Fitting a nanobody to a HicB antitoxin

How does a binder cover oily side chains when charged groups, which are costly to take out of water, sit right beside them? That is the problem at this site on a bacterial HicB family antitoxin from a type II toxin-antitoxin system. A helix mixes leucine, valine and tyrosine with acidic residues, next to a loop and a strand. Every structure and outcome here is computed, so each is a plausible estimate rather than a measurement.

The target: MKDTLAYKGFTGSVHFSADDKVFHGKLMDINDLVTFDGETVDELINAFHDATDDYLALCKEVGKEPAKAPKGSFNVRISPQLHGQAIRAARIQKITLNKLVQTALAHEVKRLTDAPAKRKKEKKMGECHS

The starting nanobody: QVQLQESGGGLVQAGGSLRLSCAASGNISSIQLIGWYRQAPGKEREFVAGILNGEPNYADSVKGRFTISRDNAKNTVYLQMNSLKPEDTAVYYCAARLINIKPKYWGQGTQVTVSS

A model of the two together, with the target as the first chain:
């Protein structure tokens, strides 16, 4: 079960702040910061639609191609040799080619995101040690 | 509230250059869009160049000739206008839009006149 909203190809997150007694969220999977809130479900949904429409209008105004939420499908081009190897590997593992690719992509994405640029810990501590 | 002050306009011959400045003050931490619009006589105000969420964007008519840049330490946005043409003649307005606030804040404008 997911607490998200969808509109015009965008996904909005949903959170509740008990201290402020307000629902709030933001457009997910875009590089731009677009937020919305509401005190009721209907207000939140309307704010999400309005924020999305406003973002699209602003992008059109400045000539920026709007970023949209990924749909989970995309095309790739790979060598015929790799394609054949993937088909055979999937058969051996008794999984679909789609599942094989999904697993491999998840692993590589995790590998790349778990090795972030080295933090400058010595730089911060060096100033404090002096 | 955000205050915007433009400077750098003037008269220049075709082919020349000008650099516009827009100093921003007030509640500037929430600026989502800051940049330049222009309005020629008898025409509607149009987008020229702006920084939207840190990314420069340009109108097709000025791409390759104009460059927008930002000095965050001075809270100032610059528009370097090169290879100016008579059709660039307009009042140039600095504008800013804050996150979640639909109306833009506008400067008073600076006249740019490009003579033949």
């Amino acid at each position: 079960m997911k607490d998200t909203l969808a509109y015009k190809g965008f996904t909005g997150s949903v959170h509740f702040s008990a201290d402020d007694k307000v629902f709030h969220g933001k457009l997910m999977d875009i590089n731009d910061l677009v937020t919305f809130d509401g005190e009721t479900v209907d207000e939140l949904i309307n704010a999400f639609h309005d924020a999305t429409d406003d973002y699209l209008a602003l992008c059109k105004e400045v000539g920026k191609e709007p970023a949209k939420a990924p749909k989970g499908s995309f095309n790739v081009r790979i060598s015929p040799q790799l394609h054949g190897q993937a088909i055979r590997a999937a058969r051996i593992q008794k999984i679909t080619l789609n599942k094989l690719v999904q697993t491999a992509l998840a692993h590589e994405v995790k590998r790349l995101t778990d090795a972030p640029a080295k933090r400058k810990k010595e730089k911060k501590m060096g100033e404090c040690h002096s | 509230q955000v205050q915007l002050q433009e400077s750098g306009g003037g008269l220049v011959q075709a082919g020349g250059s000008l650099r516009l400045s827009c100093a921003a003050s007030g509640n500037i931490s929430s600026i989502q869009l800051i940049g330049w619009y222009r309005q020629a006589p008898g025409k509607e105000r149009e987008f020229v160049a702006g920084i939207l969420n840190g990314e420069p964007n340009y109108a097709d008519s000025v791409k390759g000739r104009f460059t927008i840049s930002r000095d965050n330490a001075k809270n100032t946005v610059y528009l370097q206008m090169n290879s100016l043409k008579p059709e660039d003649t307009a009042v140039y307005y600095c504008a800013a839009r804050l996150i979640n606030i639909k109306p833009k804040y506008w400067g008073q404008g600076t006249q740019v006149t490009v003579s033949s």

Numbering runs sequentially along each chain, not by an antibody scheme. Residues belong to the binder unless marked as the target's, and CDR1, CDR2 and CDR3 are its binding loops. Each candidate is made from and compared with the incumbent, the best design so far.

In CDR1, Gln32 hydrogen-bonds to the backbone of target Leu33, and in CDR3, Lys102 forms a salt bridge with target Asp50. Do Gln32→Glu and Lys102→Asn make binding tighter or looser? Looser, by prediction, so the starting design stays. The binder shifts, the salt bridge goes, and Glu32 lies near target Asp54, where like charges probably repel.

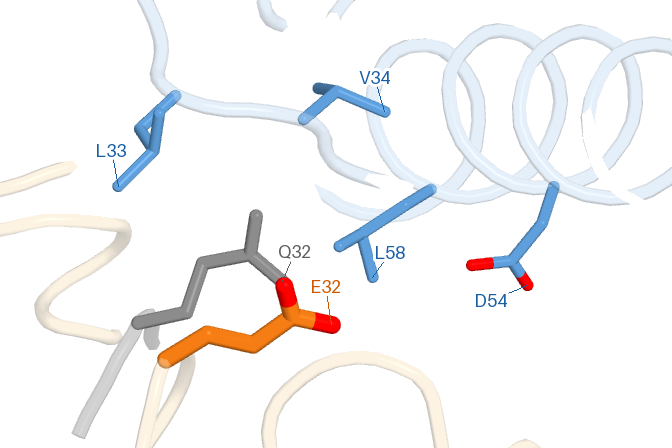
Gln32→Glu near target Leu33 and Asp54, with the old side chain gray, the new one orange and target residues blue. Dashes in these pictures mark polar contacts in a single prediction; the text goes by what most predictions agree on, which may be fewer bonds.

Leu33 in CDR1 rests on target Val62, while Ile99 in CDR3 grazes target Leu33 and Thr35. In CDR2, Leu52 meets target Leu58 and Lys64, and Asn53 hydrogen-bonds to target Asp32. Good or bad for binding: Leu33→Trp, Leu52→Phe, Asn53→Trp and Ile99→Phe? Very bad, as modelled. No reliable complex emerges, perhaps because so many large rings crowd the interface.

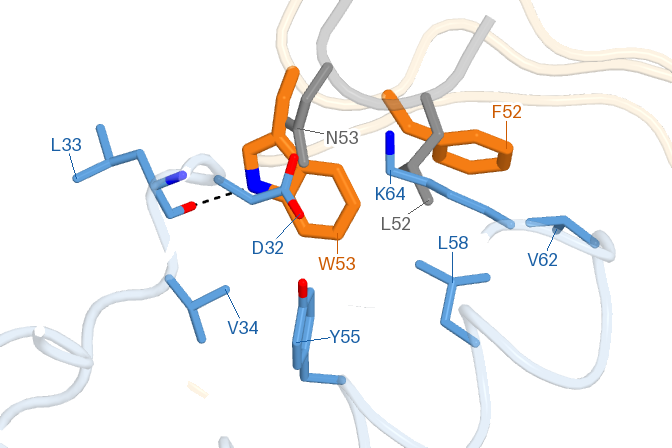
Asn53→Trp and Leu52→Phe near target Asp32, Tyr55 and Leu58.

Asn57 in CDR2 touches target Val62, and Arg97 in CDR3 pairs with target Asp54 while lying against target Leu58. What is the verdict on Asn57→Asp with Arg97→Leu? Unfavorable, with much weaker predicted binding. The binder cannot be placed with confidence. Removing a positive charge and adding a negative one plausibly suits this acidic helix poorly.

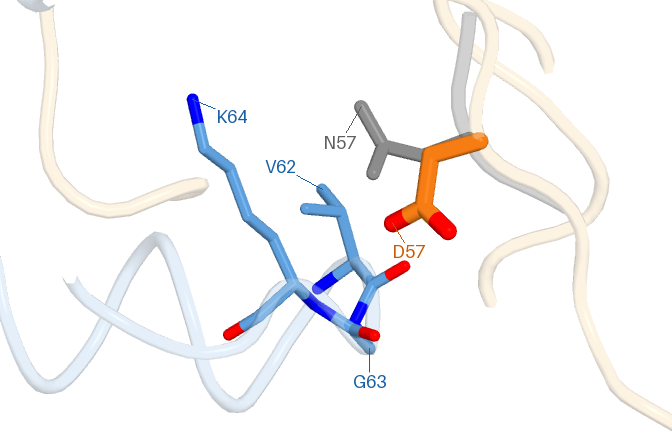
Asn57→Asp, laid onto the incumbent's pose, near target Val62 and Lys64.

Asn53 bonds to target Asp32, and Arg97 to target Asp54. With Asn53→His and Arg97→His, is the grip tighter or looser? Tighter, in the prediction, and this candidate becomes the incumbent. His53 lies against target Tyr55, while His97 hydrogen-bonds to target Asp54 and touches target Leu58. Compact polar rings may suit this mixed surface well enough to offset losing Asn100's bond to target Thr35 and Lys102's bridge to target Asp50.

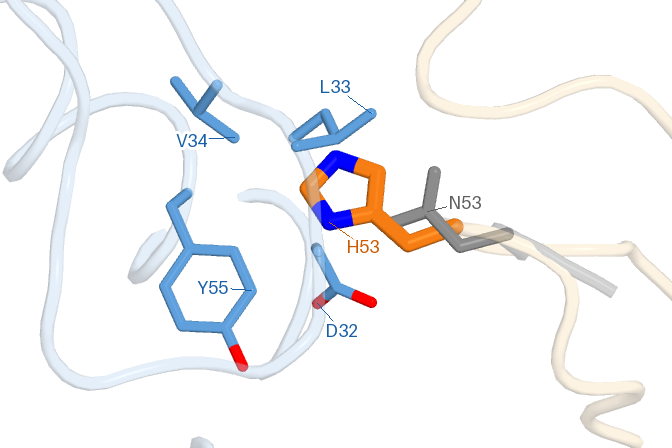
Asn53→His near target Asp32 and Tyr55.

Leu33 and Asn57 both contact target Val62, Ile99 skims target residues 33 to 35, and Lys104 in CDR3 pairs with target Glu61. Are Leu33→Glu, Asn57→Ile, Ile99→Leu and Lys104→Arg good or bad together? The computed effect is very bad, and no trustworthy arrangement appears. A carboxylate facing the target's valine is one suspect, though no swap is tested alone.

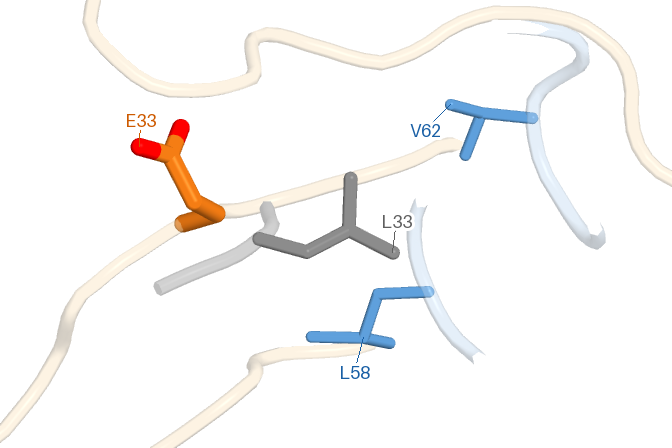
Leu33→Glu, laid onto the incumbent's pose, near target Leu58 and Val62.

His53 leans on target Tyr55, and Ile99 only brushes the target. What is the verdict on His53→Thr with Ile99→Asn? Unfavorable: binding is expected to be far weaker. The binder's position is uncertain, so contacts offer no explanation, although both swaps reduce the surface available for packing.

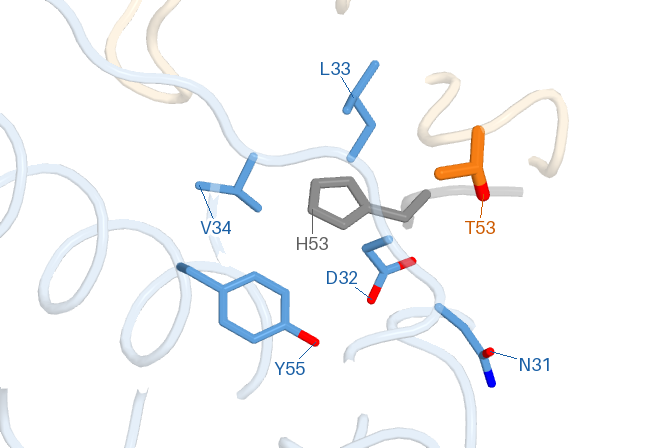
His53→Thr near target Asn31 and Tyr55.

Gln32 now hydrogen-bonds to target Asp54 and touches target Leu58, while Lys104 pairs with target Glu61. Do Gln32→Lys and Lys104→Arg tighten or loosen binding? They are predicted to loosen it greatly, leaving no dependable structure to inspect. Extra positive charge is apparently not enough, even against an acidic surface.

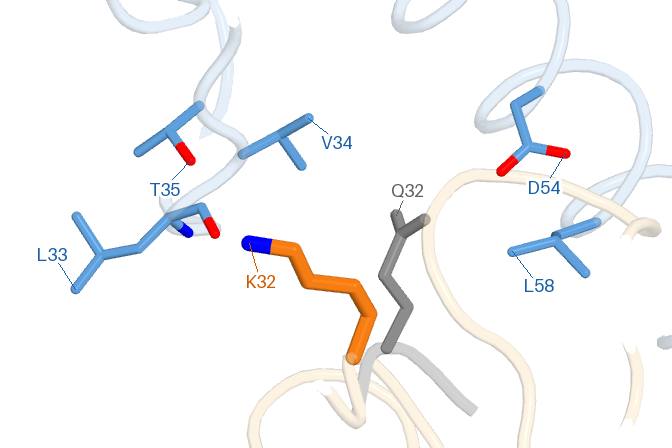
Gln32→Lys, laid onto the incumbent's pose, near target Asp54 and Leu58.

Leu52 sits against target Leu58, Cys59 and Lys64, and His53 against target Tyr55. Tyr58 in CDR2 grazes target Val62, as Ile99 does target Thr35. Good or bad: Leu52→Ser, His53→Tyr, Tyr58→Asp and Ile99→Tyr? Very bad, by computation, with no convincing fit. Trading a well-packed leucine for a small polar serine may contribute.

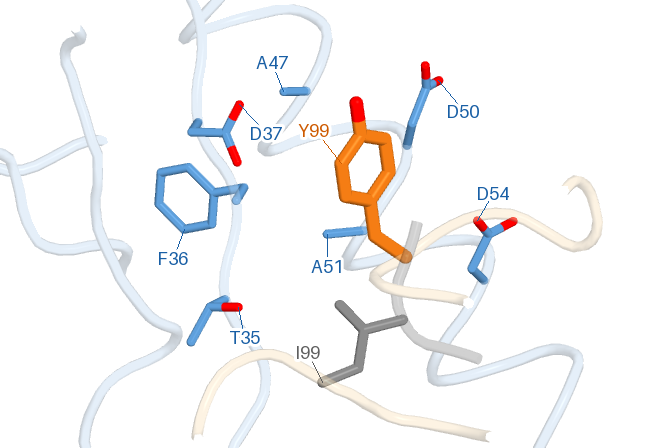
Ile99→Tyr near target Thr35, Ala51 and Asp54.

Gln32 contacts target Asp54 and Leu58, and His53 contacts target Tyr55. What is the verdict on Gln32→Ile with His53→Thr? Favorable: predicted binding strengthens, and both swaps carry forward. Thr53 still meets target Tyr55 and adds a backbone hydrogen bond to target Asn31. Ile32 makes only light contacts, but Ile99 settles against target Ala51, Asp54 and Tyr55, which may explain the gain. Thr53 fared badly alongside Asn99, so its company seems to matter.

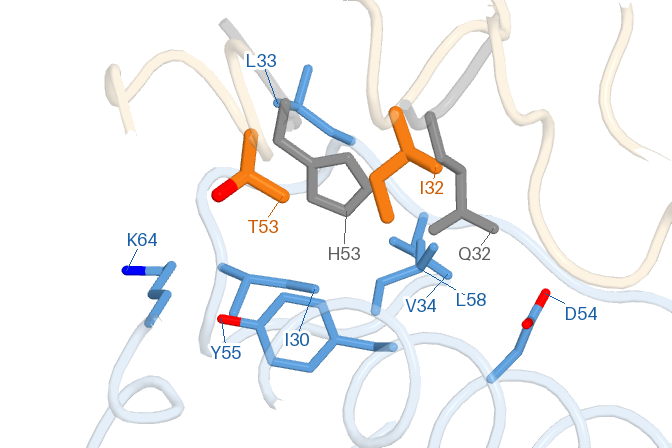
His53→Thr and Gln32→Ile near target Val34, Tyr55 and Leu58.

Ile99 now nestles among target Val34, Ala51, Asp54 and Tyr55, and Lys104 keeps its bridge to target Glu61. Is binding tighter or looser with Ile99→Asn and Lys104→His? Much looser, as modelled. Asn99 hydrogen-bonds to target Thr35 and Lys102 pairs with target Asp54, but His104 scarcely reaches target Glu61 and His97 loses target Asp54. The new polar links apparently fail to repay the losses.

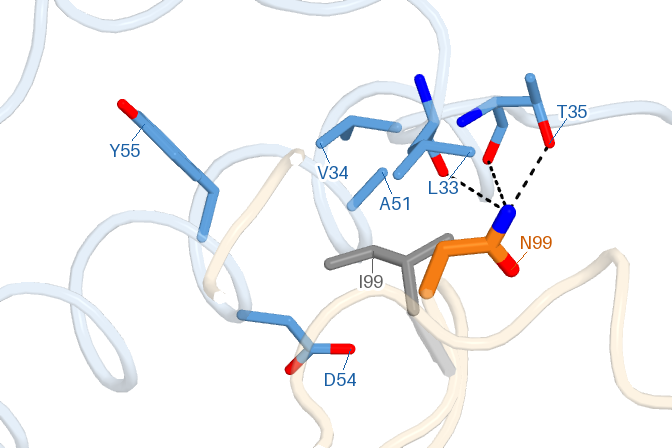
Ile99→Asn near target Val34, Thr35 and Ala51.

Glu55 in CDR2 forms a salt bridge with target Lys64, and Ile101 in CDR3 brushes target Asp54. Good or bad: Glu55→Leu with Ile101→Gly? Very bad for predicted binding. Gly101's backbone bonds to target Asp54, but His97 loses that partner, Ile99 leaves target Tyr55, and Leu55 cannot pair with a charge. The missing bridge and a floppier loop are both plausible causes.

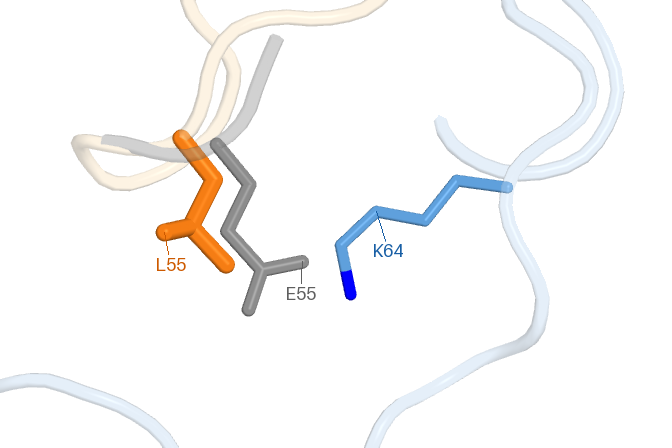
Glu55→Leu near target Lys64.

Leu52 covers target Leu58, Cys59 and Lys64, while His97 engages target Asp54 and Leu58. What is the verdict on Leu52→Asp with His97→Ile? Unfavorable: computed binding is far weaker, and the docking is unresolved. Aspartate would put charge on an oily patch, and isoleucine cannot replace histidine's hydrogen bond, so either could be responsible.

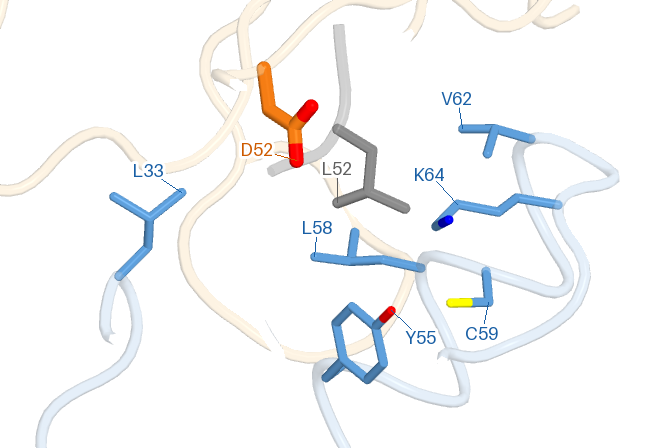
Leu52→Asp, laid onto the incumbent's pose, near target Leu58, Cys59 and Lys64.

Asn57 touches target Val62 and Lys64. Asn100 in CDR3 rests on target Asp50 and hydrogen-bonds to target Ala51 and Asp54. Tighter or looser with Asn57→Ile and Asn100→Gly? Looser, the prediction says. Ile57 keeps the same neighbors, but Gly100 retains only the backbone bond to target Asp54. Ile32 gains target Tyr55 while Leu33 loses target Val62. The lost contacts probably outweigh that gain.

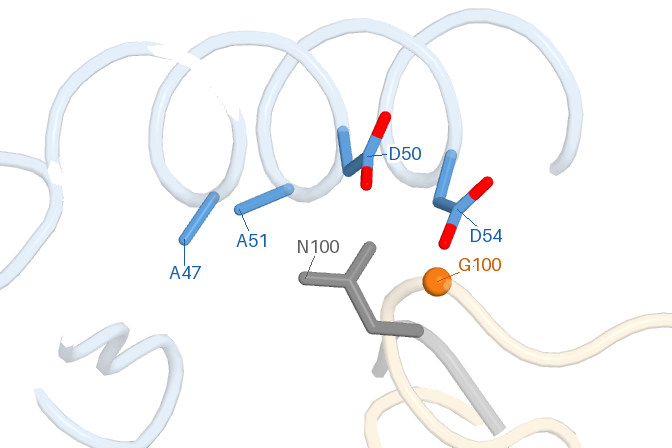
Asn100→Gly near target Asp50, Ala51 and Asp54.

Ile32 grazes target Tyr55, Thr53 and Ile99 press against it, and His97 bonds to target Asp54. Good or bad: Ile32→Gln, Thr53→Asn, His97→Arg and Ile99→Val? Very bad, as computed. This is the starting sequence except for Val99, and the old links from Asn53 to target Asp32 and Arg97 to target Asp54 return. Val99 hardly reaches the target and Asn100 leaves the target helix, suggesting that snug CDR3 packing is worth more than the restored salt bridge.

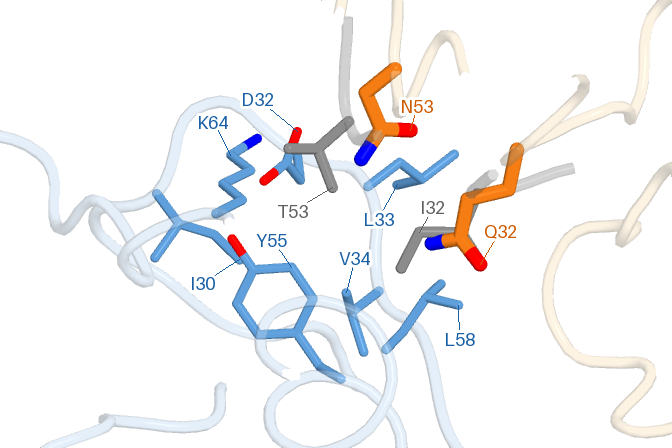
Thr53→Asn and Ile32→Gln near target Asp32, Tyr55 and Leu58.

Ile99 and Asn100 both lie against the target around Ala51, Pro103 in CDR3 has no lasting contact, and Lys104 pairs with target Glu61. What is the verdict on Ile99→Asn, Asn100→Gly, Pro103→Arg and Lys104→His? Favorable, with stronger predicted binding, making this the incumbent. Asn99 hydrogen-bonds to both backbone and side chain of target Thr35, and His104 bonds to target Glu61, though Leu52 loses target Lys64. Asn99 and His104 fared badly without the other two swaps, so Gly100, Arg103 or both make the difference. Neither steadily touches the target, so they may act through loop shape or overall charge.

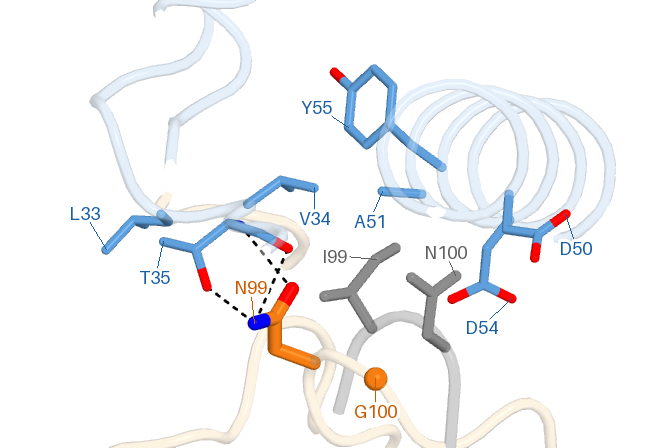
Ile99→Asn and Asn100→Gly near target Thr35, Ala51 and Asp54.

Glu55 pairs with target Lys64, and Asn99 holds target Thr35. Do Glu55→Thr and Asn99→Trp give a tighter or looser complex? A much looser one is predicted. Trp99 covers target Val34, Thr35 and Ala51 and keeps the bond to the target backbone. Thr53 picks up a hydrogen bond to target Lys64, but the salt bridge is gone, a likely cost shared with the Leu55 candidate.

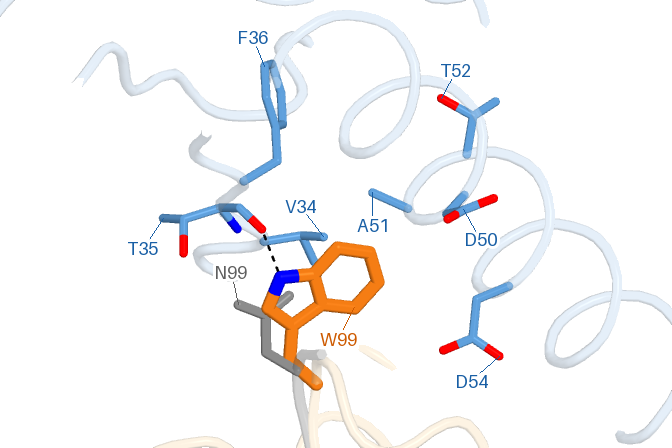
Asn99→Trp near target Val34, Thr35 and Ala51.

Ile32 and Leu33 rest on target Leu58, Leu33 also meets target Val62, Tyr58 grazes that valine, and Asn99 bonds to target Thr35. Good or bad: Ile32→Arg, Leu33→Phe, Tyr58→Gly and Asn99→Arg? Very bad, in the model. Arg32 and Arg99 form salt bridges with target Asp54 and Asp37 respectively, Phe33 keeps leucine's partners, and Gly58 has none. However, Leu52 and Thr53 leave target Tyr55, and Thr53 loses target Asn31, so the new bridges may come at CDR2's expense.

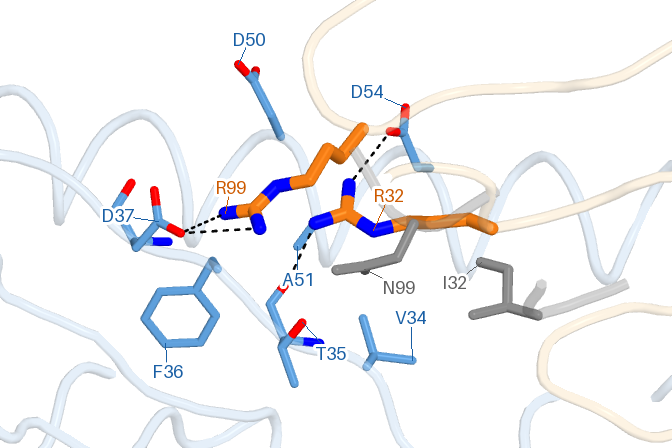
Ile32→Arg and Asn99→Arg near target Thr35, Asp37 and Asp54.

Ile101 brushes target Asp54, and His104 hydrogen-bonds to target Glu61. What is the verdict on Ile101→Thr with His104→Gly? Unfavorable, with far weaker binding expected. Thr101 stays marginal, Gly104 loses contact, and His97 releases target Asp54. Letting go of both acids probably outweighs new contacts from Thr53 to target Lys64 and Asn99 to target Val34.

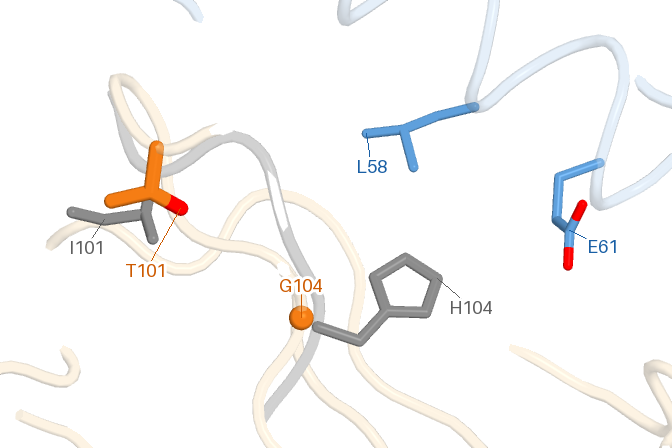
His104→Gly and Ile101→Thr near target Leu58 and Glu61.

The best design overall carries Gln32→Ile, Asn53→Thr, Arg97→His, Ile99→Asn, Asn100→Gly, Pro103→Arg and Lys104→His. It is predicted to bind far better than the start, with a confidently modelled interface.

Its sequence: QVQLQESGGGLVQAGGSLRLSCAASGNISSIILIGWYRQAPGKEREFVAGILTGEPNYADSVKGRFTISRDNAKNTVYLQMNSLKPEDTAVYYCAAHLNGIKRHYWGQGTQVTVSS

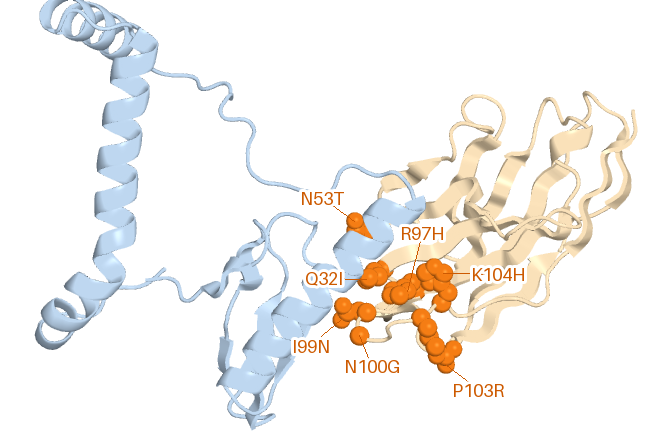
The final complex, with the target pale blue, the binder pale orange and side chains that differ from the start as orange spheres.

The predictions favor a binder that covers target Tyr55, Leu58, Cys59 and Val62 with medium-sized hydrophobic side chains, here Ile32, Leu33 and Leu52, supported by framework Phe47. Compact Thr53 adds packing on target Tyr55 and a backbone bond to target Asn31. Around that core they favor matched polar partners: His97 for target Asp54, His104 and framework Tyr37 for target Glu61, Glu55 for target Lys64, and Lys102 for target Asp50. Position 99 can pack as isoleucine or bond to target Thr35 as asparagine, the latter succeeding only alongside Gly100 and Arg103.

They disfavor charges at binder positions 32, 33 and 52, several bulky rings at once, and purely hydrophobic side chains at 55 or 97. Because the swaps always come in groups, these preferences remain inferences, and each may depend on the surrounding loop.